# Nanobody edits against an HNH endonuclease

The target is an HNH endonuclease, or possibly one domain of it: MVKTYVKDGIEYTSSNHRMIYNPEFHFKHNKAWTLKDIAYLCGMWESTKKKDISLALGRTEGTCMSKVCGLKKRGEFNRYKRMFKEV

The starting binder is a nanobody, numbered sequentially along its chain: QVQLQESGGGLVQPGGSLRLSCAASGDTSNILSTGWYRQAPGHQRELVAVKYRSGSADYTESVKGRFTISRDNARKMVYLQMNSLKPEDTAVYYCNAVGRDPSSRYGDLEQYWGQGTQVTVSS

Folding the sequences together gives this model.
Amino acid sequence: MVKTYVKDGIEYTSSNHRMIYNPEFHFKHNKAWTLKDIAYLCGMWESTKKKDISLALGRTEGTCMSKVCGLKKRGEFNRYKRMFKEV
Amino acid sequence: QVQLQESGGGLVQPGGSLRLSCAASGDTSNILSTGWYRQAPGHQRELVAVKYRSGSADYTESVKGRFTISRDNARKMVYLQMNSLKPEDTAVYYCNAVGRDPSSRYGDLEQYWGQGTQVTVSS
């Protein structure tokens, strides 16, 4: 069981203060990743708050972190980071 | 649209060499990078080497110093020279290109895959 709290009508995890899934903010939840969004994720990951990346992509911070982990395991993170910065 | 066709796979002994080729056809003017992936049975597909439009390249750690990716723009070819091959390099190797979709007003990216070529390193 994940403990949560509500602040200003929005639910967060108690442990790391991340927004719980909320369809108003996470509008791409369970939708396939586009290559454009992968490039944005990778290109912004090292210079931008994870909260802000999450909101921009419409996905939870947890989903974004898991995607980055998978991309790194497959060797793809740096490829998309470099392509984004050159676009 | 871009079509990719790999060639050059085969059976080789440990320590041997192979050169993979990736021939592109169609309009390649929007391609940002071309890379080689590999997938061994029971493993997820991984990027091995990539050549960027700028001419620079990246490699996965396990192949650095042994593999070299190169590009011939005139012939629309990308090559993977594989030296000092090990049994761990055994996999299906795929060519993959990523580029801008010229019909997209929002800067969408598109990727293209070849059919794969088998590389087997066994004594």

All structures and binding effects here are computed, not measured.

## CDR contacts with target Arg79, Arg82 and Met83

Step 1 makes two edits, S33Y/S56G. Binder Ser33, in CDR1, hydrogen-bonds to target Arg79 through both backbone and side chain and touches Met83, while Ser56, in CDR2, hydrogen-bonds to target Arg82. Against the starting design, the pair is predicted to lose heavily on binding. The variant cannot be placed reliably on the target. Tyrosine may be too bulky beside Arg79, and glycine has no hydroxyl for Arg82, but the two effects cannot be separated.

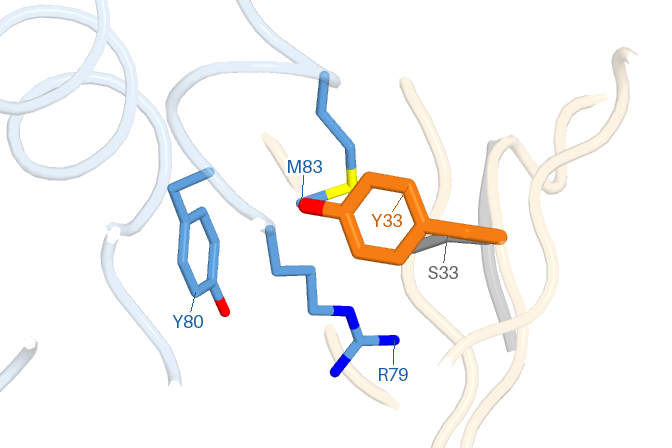
S33Y laid onto the earlier pose near target Arg79, Tyr80 and Met83, with the old side chain gray, the new one orange and target residues blue. Throughout, dashed lines are the polar contacts of just the one model drawn; the text follows the consensus of the predictions, so the two can differ.

Step 2 tests D58W/Y106N. Binder Asp58, in CDR2, hydrogen-bonds to target Asn78 and forms a salt bridge with Arg82, and the backbone of CDR3 Tyr106 hydrogen-bonds to target Lys36. This variant is predicted to bind far more weakly than the starting design. Again no dependable binding arrangement emerges. Replacing a small acid with a large indole at a polar contact is a plausible cause, though Y106N may contribute.

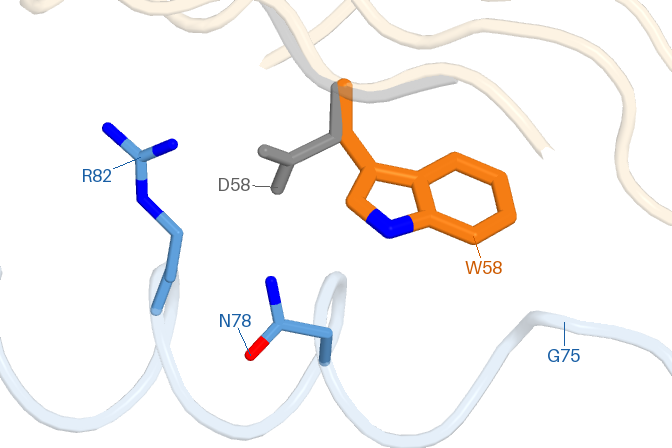
D58W laid onto the earlier pose near target Gly75, Asn78 and Arg82.

Step 3 introduces V98E in CDR3, where the valine rests against target Met83. Predicted affinity decreases relative to the starting design. Glu98 forms a salt bridge with target Arg79 and a hydrogen bond with Tyr80, but the backbones of binder Ser33 and Asn96 lose their bonds to Arg79. The new charge may disturb an arginine that is already well paired, and burying a carboxylate beside methionine is probably costly.

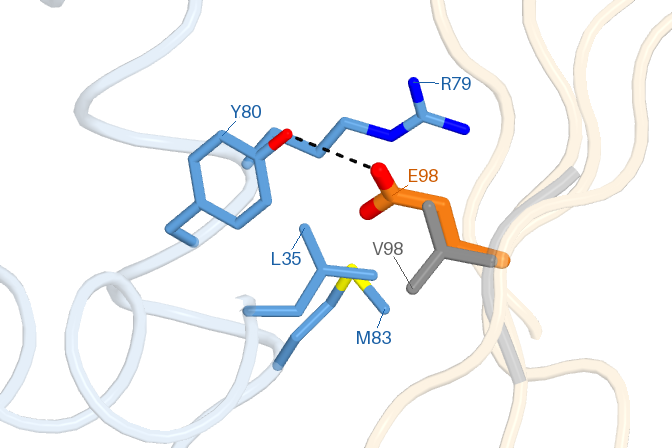
V98E with target Leu35, Arg79, Tyr80 and Met83.

Step 4 makes S54D in CDR2, where the serine only grazes target Arg82. The computed verdict is an improved binder, and S54D is carried forward. Asp54 forms a salt bridge with Arg82, which apparently outweighs repulsion from nearby target Glu86. Here the acid reaches an arginine without any other contact being lost.

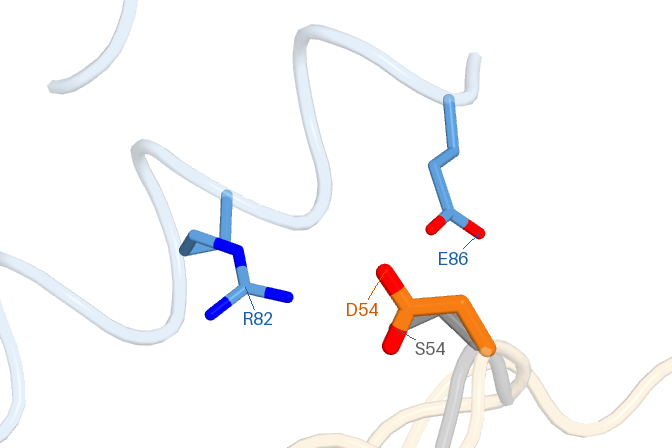
S54D with target Arg82 and Glu86.

Step 5 tries V98L at the binder valine that contacts target Met83. The variant is predicted to be about the same in binding as the best design so far, and it is not kept. Leucine extends the contact to target Arg79 and Tyr80, and binder Leu109 reaches Met83. However, binder Ser33 leaves Met83 and Asp58 loses its salt bridge, so gains and losses may cancel.

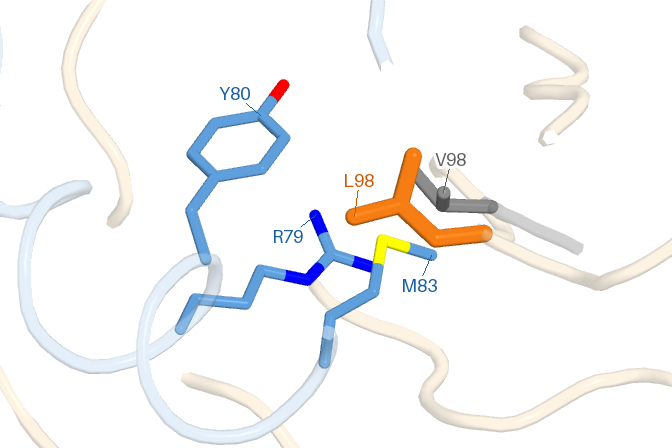
V98L with target Arg79, Tyr80 and Met83.

Step 6 makes N30G at a CDR1 position with no persistent target contact. With this edit in place, the target is expected to be engaged about as well as by the best design so far, so Asn30 stays. Glycine makes no lasting contact either. A few contacts shift elsewhere, but the side chain at position 30 seems to matter little.

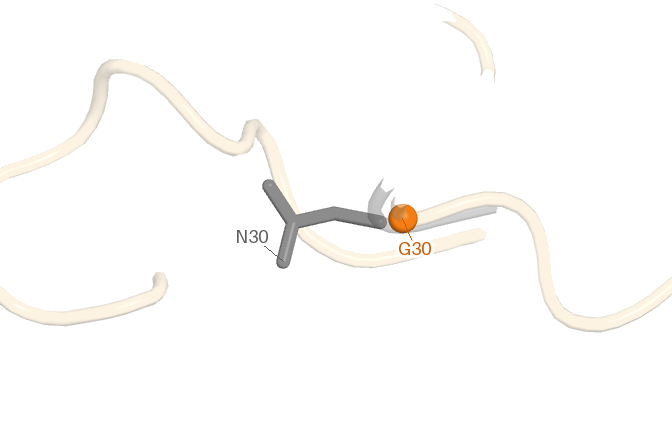
N30G, with no target residue close enough to be drawn.

Step 7 introduces L32W in CDR1, where the leucine touches only target Met83. Against the best design so far, L32W likely wins on predicted binding, and it is retained. Trp32 lies against target Arg79, Arg82, Met83, Glu86 and Val87 and hydrogen-bonds to Glu86. Binder Arg100 also reaches Val87, although the Asp58 salt bridge and the Tyr106 backbone bond disappear. The broad indole probably suits this helix face because it can cover both methionine and the aliphatic stems of charged residues while offering an NH to glutamate.

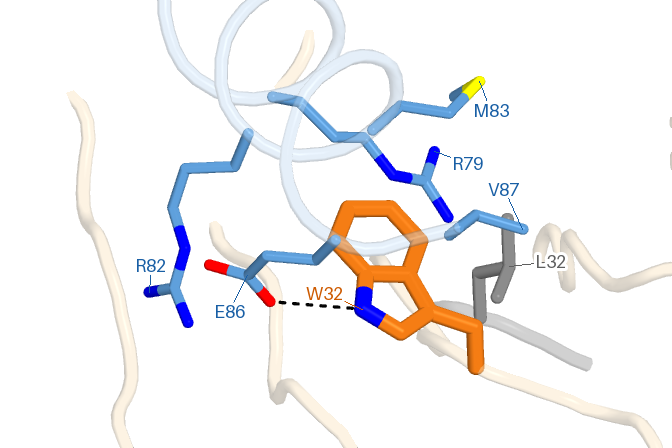
L32W with target Arg79, Arg82, Met83, Glu86 and Val87.

Step 8 tests V50E/V98Y. Binder Val50, in CDR2, sits against target Arg79, and Val98 against Met83. This variant is predicted to bind much more weakly than the best design so far. Glu50 gains a salt bridge to Arg79 and Tyr98 touches Arg79 and Met83, but binder Trp32 loses both arginines and its bond to Glu86. Crowding around Arg79 may displace the tryptophan, though neither edit can be blamed individually.

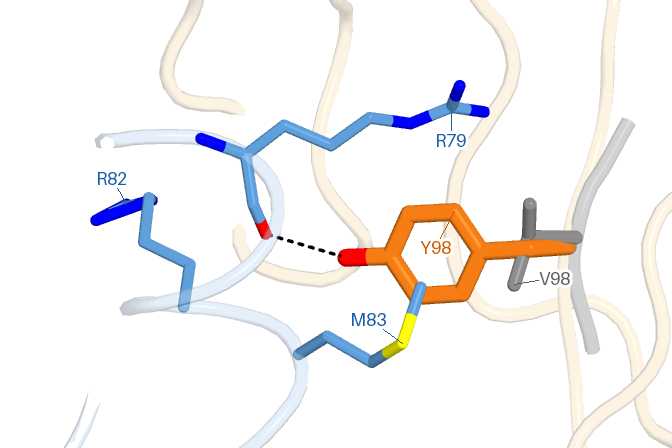
V98Y with target Arg79, Arg82 and Met83.

## CDR3 and the target surface around Leu35

Step 9 combines V98L/L109Y in CDR3. Val98 contacts target Met83, and Leu109 contacts Leu35, Met83 and Val87. Predicted affinity increases over the best design so far, and both edits are carried forward. Leu98 touches target Leu35, Arg79, Tyr80 and Met83, while Tyr109 keeps the old leucine's partners and adds Lys36 and Ala39. Together they seem to fill a largely nonpolar surface between two helices more completely. The earlier tie for V98L points toward Tyr109, but that test preceded Trp32, so the credit remains shared.

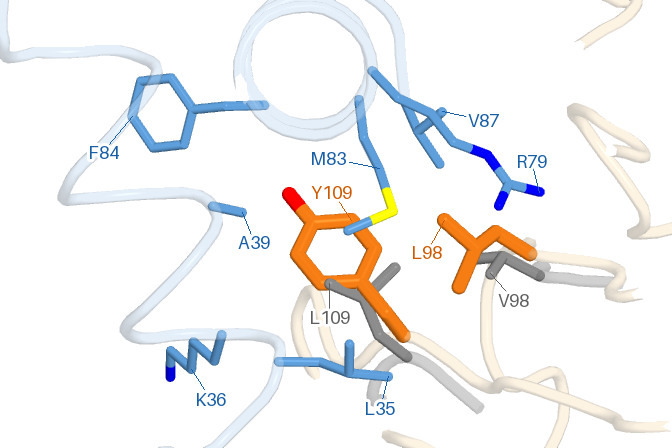
V98L/L109Y with target Leu35, Lys36, Ala39, Arg79, Met83, Phe84 and Val87.

Step 10 makes Y106R at a CDR3 position that now only brushes target Lys36. The computed verdict is a roughly equivalent binder, and Tyr106 remains. Arginine is just as marginally in contact, which may explain why a positive charge near the lysine brings no clear penalty.

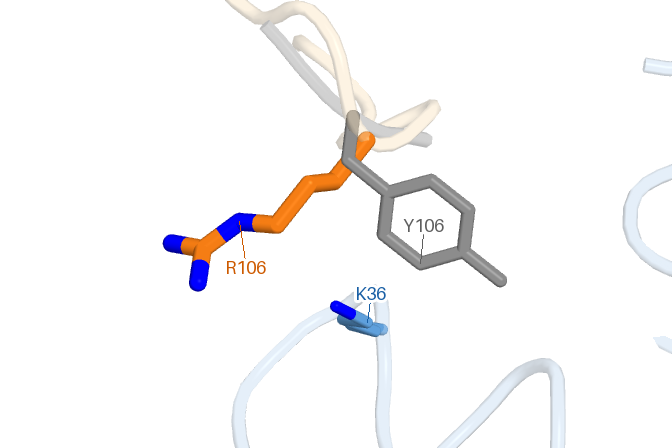
Y106R with target Lys36.

Step 11 tests S56P/Y109F. Binder Ser56 hydrogen-bonds to target Arg82, and Tyr109 spans Leu35, Lys36, Ala39, Met83 and Val87. The variant is predicted to be a weaker binder than the best design so far. Pro56 touches Arg82 without the hydrogen bond, and Phe109 no longer reaches Lys36 or Val87. Binder Trp32 also loses Val87, and Gln111 loses Leu35. Each edit removes a hydroxyl, and either removal, or the rigidity of proline, could account for the decline.

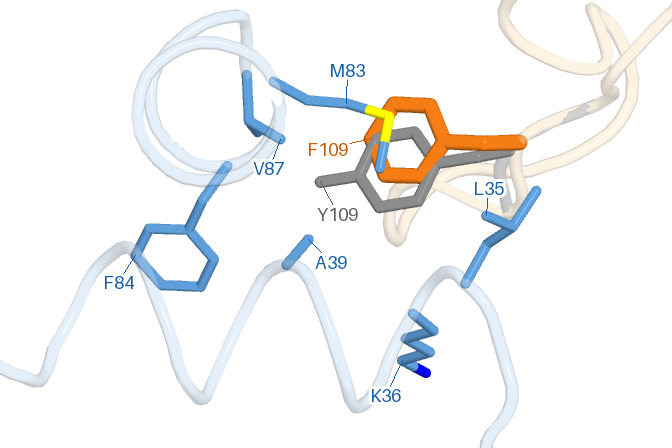
Y109F with target Leu35, Lys36, Ala39, Met83, Phe84 and Val87.

## The surroundings of target Arg79 and the interface rim

Step 12 introduces S33N at the CDR1 serine whose backbone and side chain both bond to target Arg79. With Asn33 in place, the target is expected to be engaged less well than by the best design so far. The side chain still hydrogen-bonds to Arg79, but the backbone bond is gone, and binder Trp32 loses Arg79 and Arg82. New contacts from binder Arg100 to target Met83 and Glu86 evidently do not compensate. The position seems to need a small residue, consistent with the result for the pair containing S33Y.

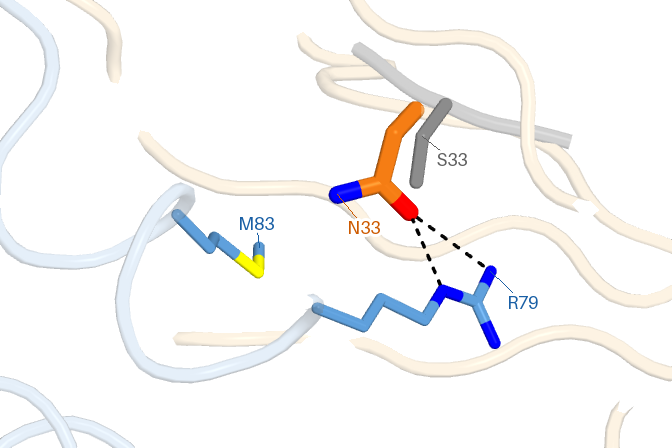
S33N with target Arg79 and Met83.

Step 13 makes N96V in CDR3, where the asparagine also bonds to target Arg79 through backbone and side chain. Against the best design so far, N96V is predicted to lose by a wide margin. Valine holds no stable target contact, and binder framework residue Tyr37 loses its own hydrogen bond to Arg79. Asn96 therefore appears to support a shared polar network that a hydrocarbon side chain cannot sustain.

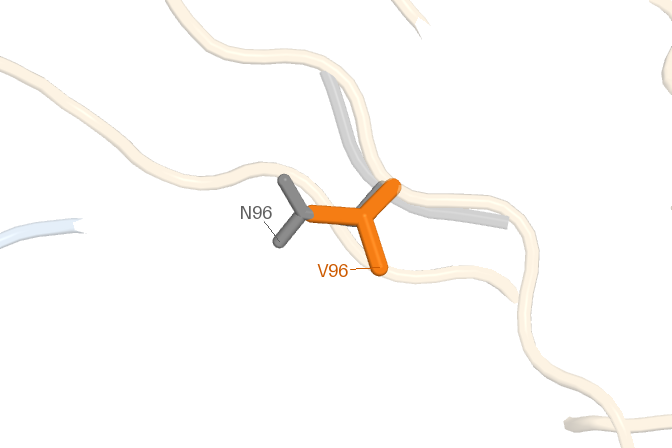
N96V, with the old binder laid onto the new pose and no target residue close enough to be drawn.

Step 14 tests R100V in CDR3, where the arginine leans on target Val87. This variant is predicted to bind about as strongly as the best design so far, and it is not adopted. Valine keeps the same contact, suggesting that nonpolar atoms suffice here and the charge adds little.

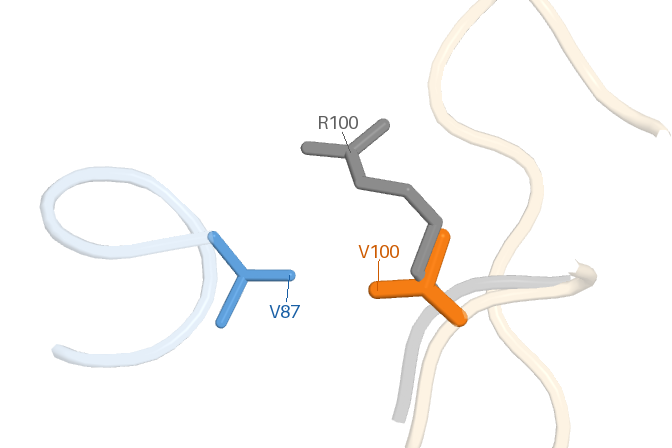
R100V with target Val87.

Step 15 introduces Y52L in CDR2, where the tyrosine lies against target Arg79 and Arg82. Predicted affinity falls sharply relative to the best design so far. Leucine only skims Asn78 and the two arginines, and binder Trp32 loses Arg79, Val87 and its bond to Glu86. An aromatic ring offers arginines a flat face that leucine lacks, and it may also help hold the tryptophan in position.

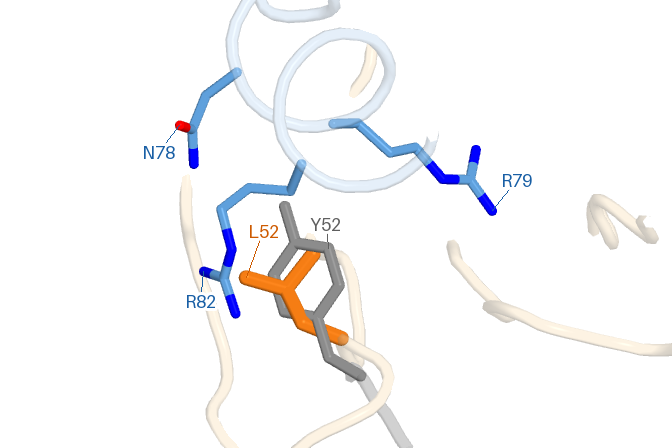
Y52L with target Asn78, Arg79 and Arg82.

Step 16 makes Y106S at the CDR3 tyrosine that grazes target Lys36. The computed verdict is an approximately equivalent binder, so the edit is not kept. Serine has the same faint contact. With tyrosine, arginine and serine faring alike, this side chain appears to contribute little in the current design.

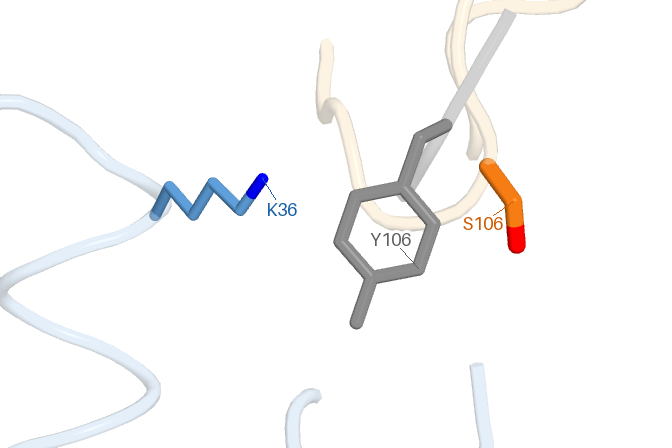
Y106S with target Lys36.

Step 17 tries N96I at the binder asparagine that hydrogen-bonds to target Arg79. The variant is predicted to be a far weaker binder than the best design so far. No trustworthy complex is obtained, so its contacts cannot be read. Like valine, isoleucine is nonpolar and beta-branched, and the shared outcome supports a need for the polar amide.

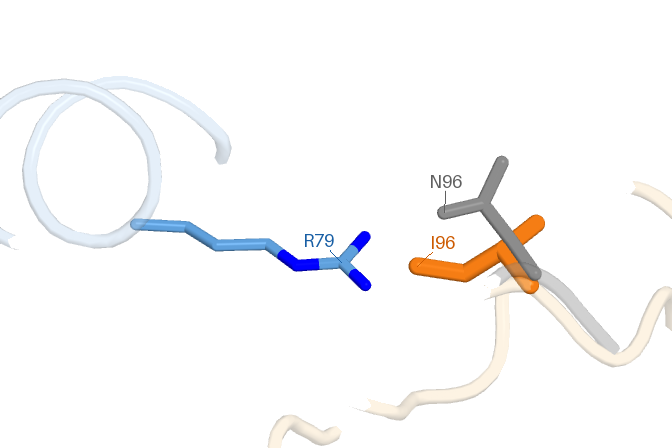
N96I laid onto the earlier pose near target Arg79.

Step 18 makes D108E in CDR3, where the aspartate lies at the edge of contact with target Lys36. With Glu108 in place, the target is expected to be engaged about as well as by the best design so far, and Asp108 stays. The longer acid finds no regular partner, probably because it remains exposed to solvent.

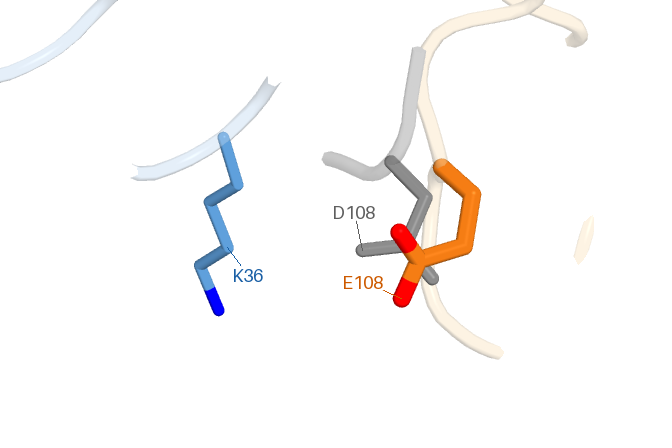
D108E with target Lys36.

Step 19 introduces T34M in CDR1, where the threonine makes only slight contact with target Arg79. Against the best design so far, T34M likely ties on predicted binding, and it is not retained. Methionine remains equally peripheral. The backbone of binder Asn96 loses its bond to Arg79, and the contacts do not explain why this has no clear cost.

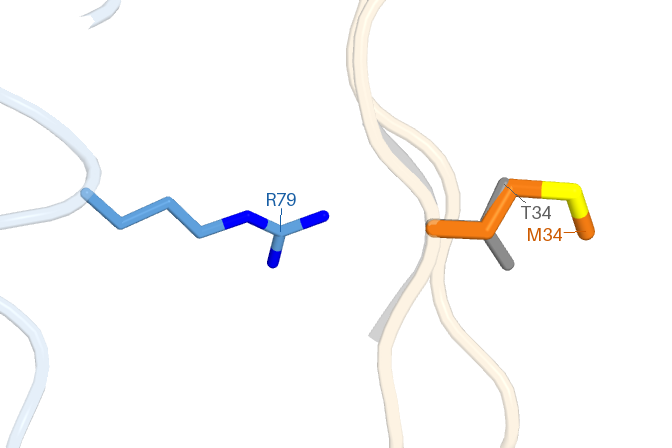
T34M with target Arg79.

## The resulting interface

The best design overall comes from step 9 and carries L32W/S54D/V98L/L109Y. Its modelled interface is confident, and it is predicted to bind far better than the starting nanobody.

Its sequence is: QVQLQESGGGLVQPGGSLRLSCAASGDTSNIWSTGWYRQAPGHQRELVAVKYRDGSADYTESVKGRFTISRDNARKMVYLQMNSLKPEDTAVYYCNALGRDPSSRYGDYEQYWGQGTQVTVSS

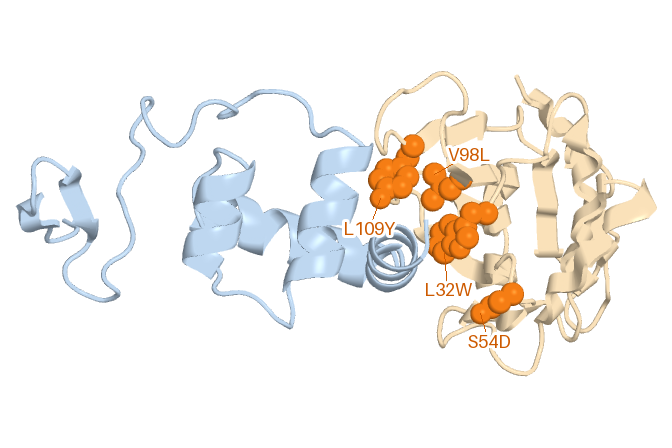
The whole final complex, with the target pale blue, the binder pale orange and side chains that differ from the start shown as orange spheres.

The predictions favor a binder built around target Arg79, with a small serine at binder position 33, a polar asparagine at 96 and an aromatic tyrosine at 52. Binder framework residues Tyr37, Gln44, Glu46 and Leu47 cover target Arg74 to Glu76, with Tyr37 and Leu47 also reaching Arg79, but these positions are not varied here. Target Arg82 favors an acid at binder position 54. Ser56 and Asp58 supply neighboring hydrogen bonds, though they are tested only in paired edits.

The surface formed by target Leu35, Ala39, Met83 and Val87 favors broad, largely hydrophobic coverage, from tryptophan at binder position 32 and the combination of leucine at 98 with tyrosine at 109. Binder positions 30, 34, 100, 106 and 108 tolerate the single edits tried but gain nothing clear from them.

The predictions argue against enlarging binder residue 33, making 96 nonpolar or removing the ring at 52. They also disfavor adding acids beside target Arg79, since both variants that gain a salt bridge there lose established contacts and are predicted to bind more weakly.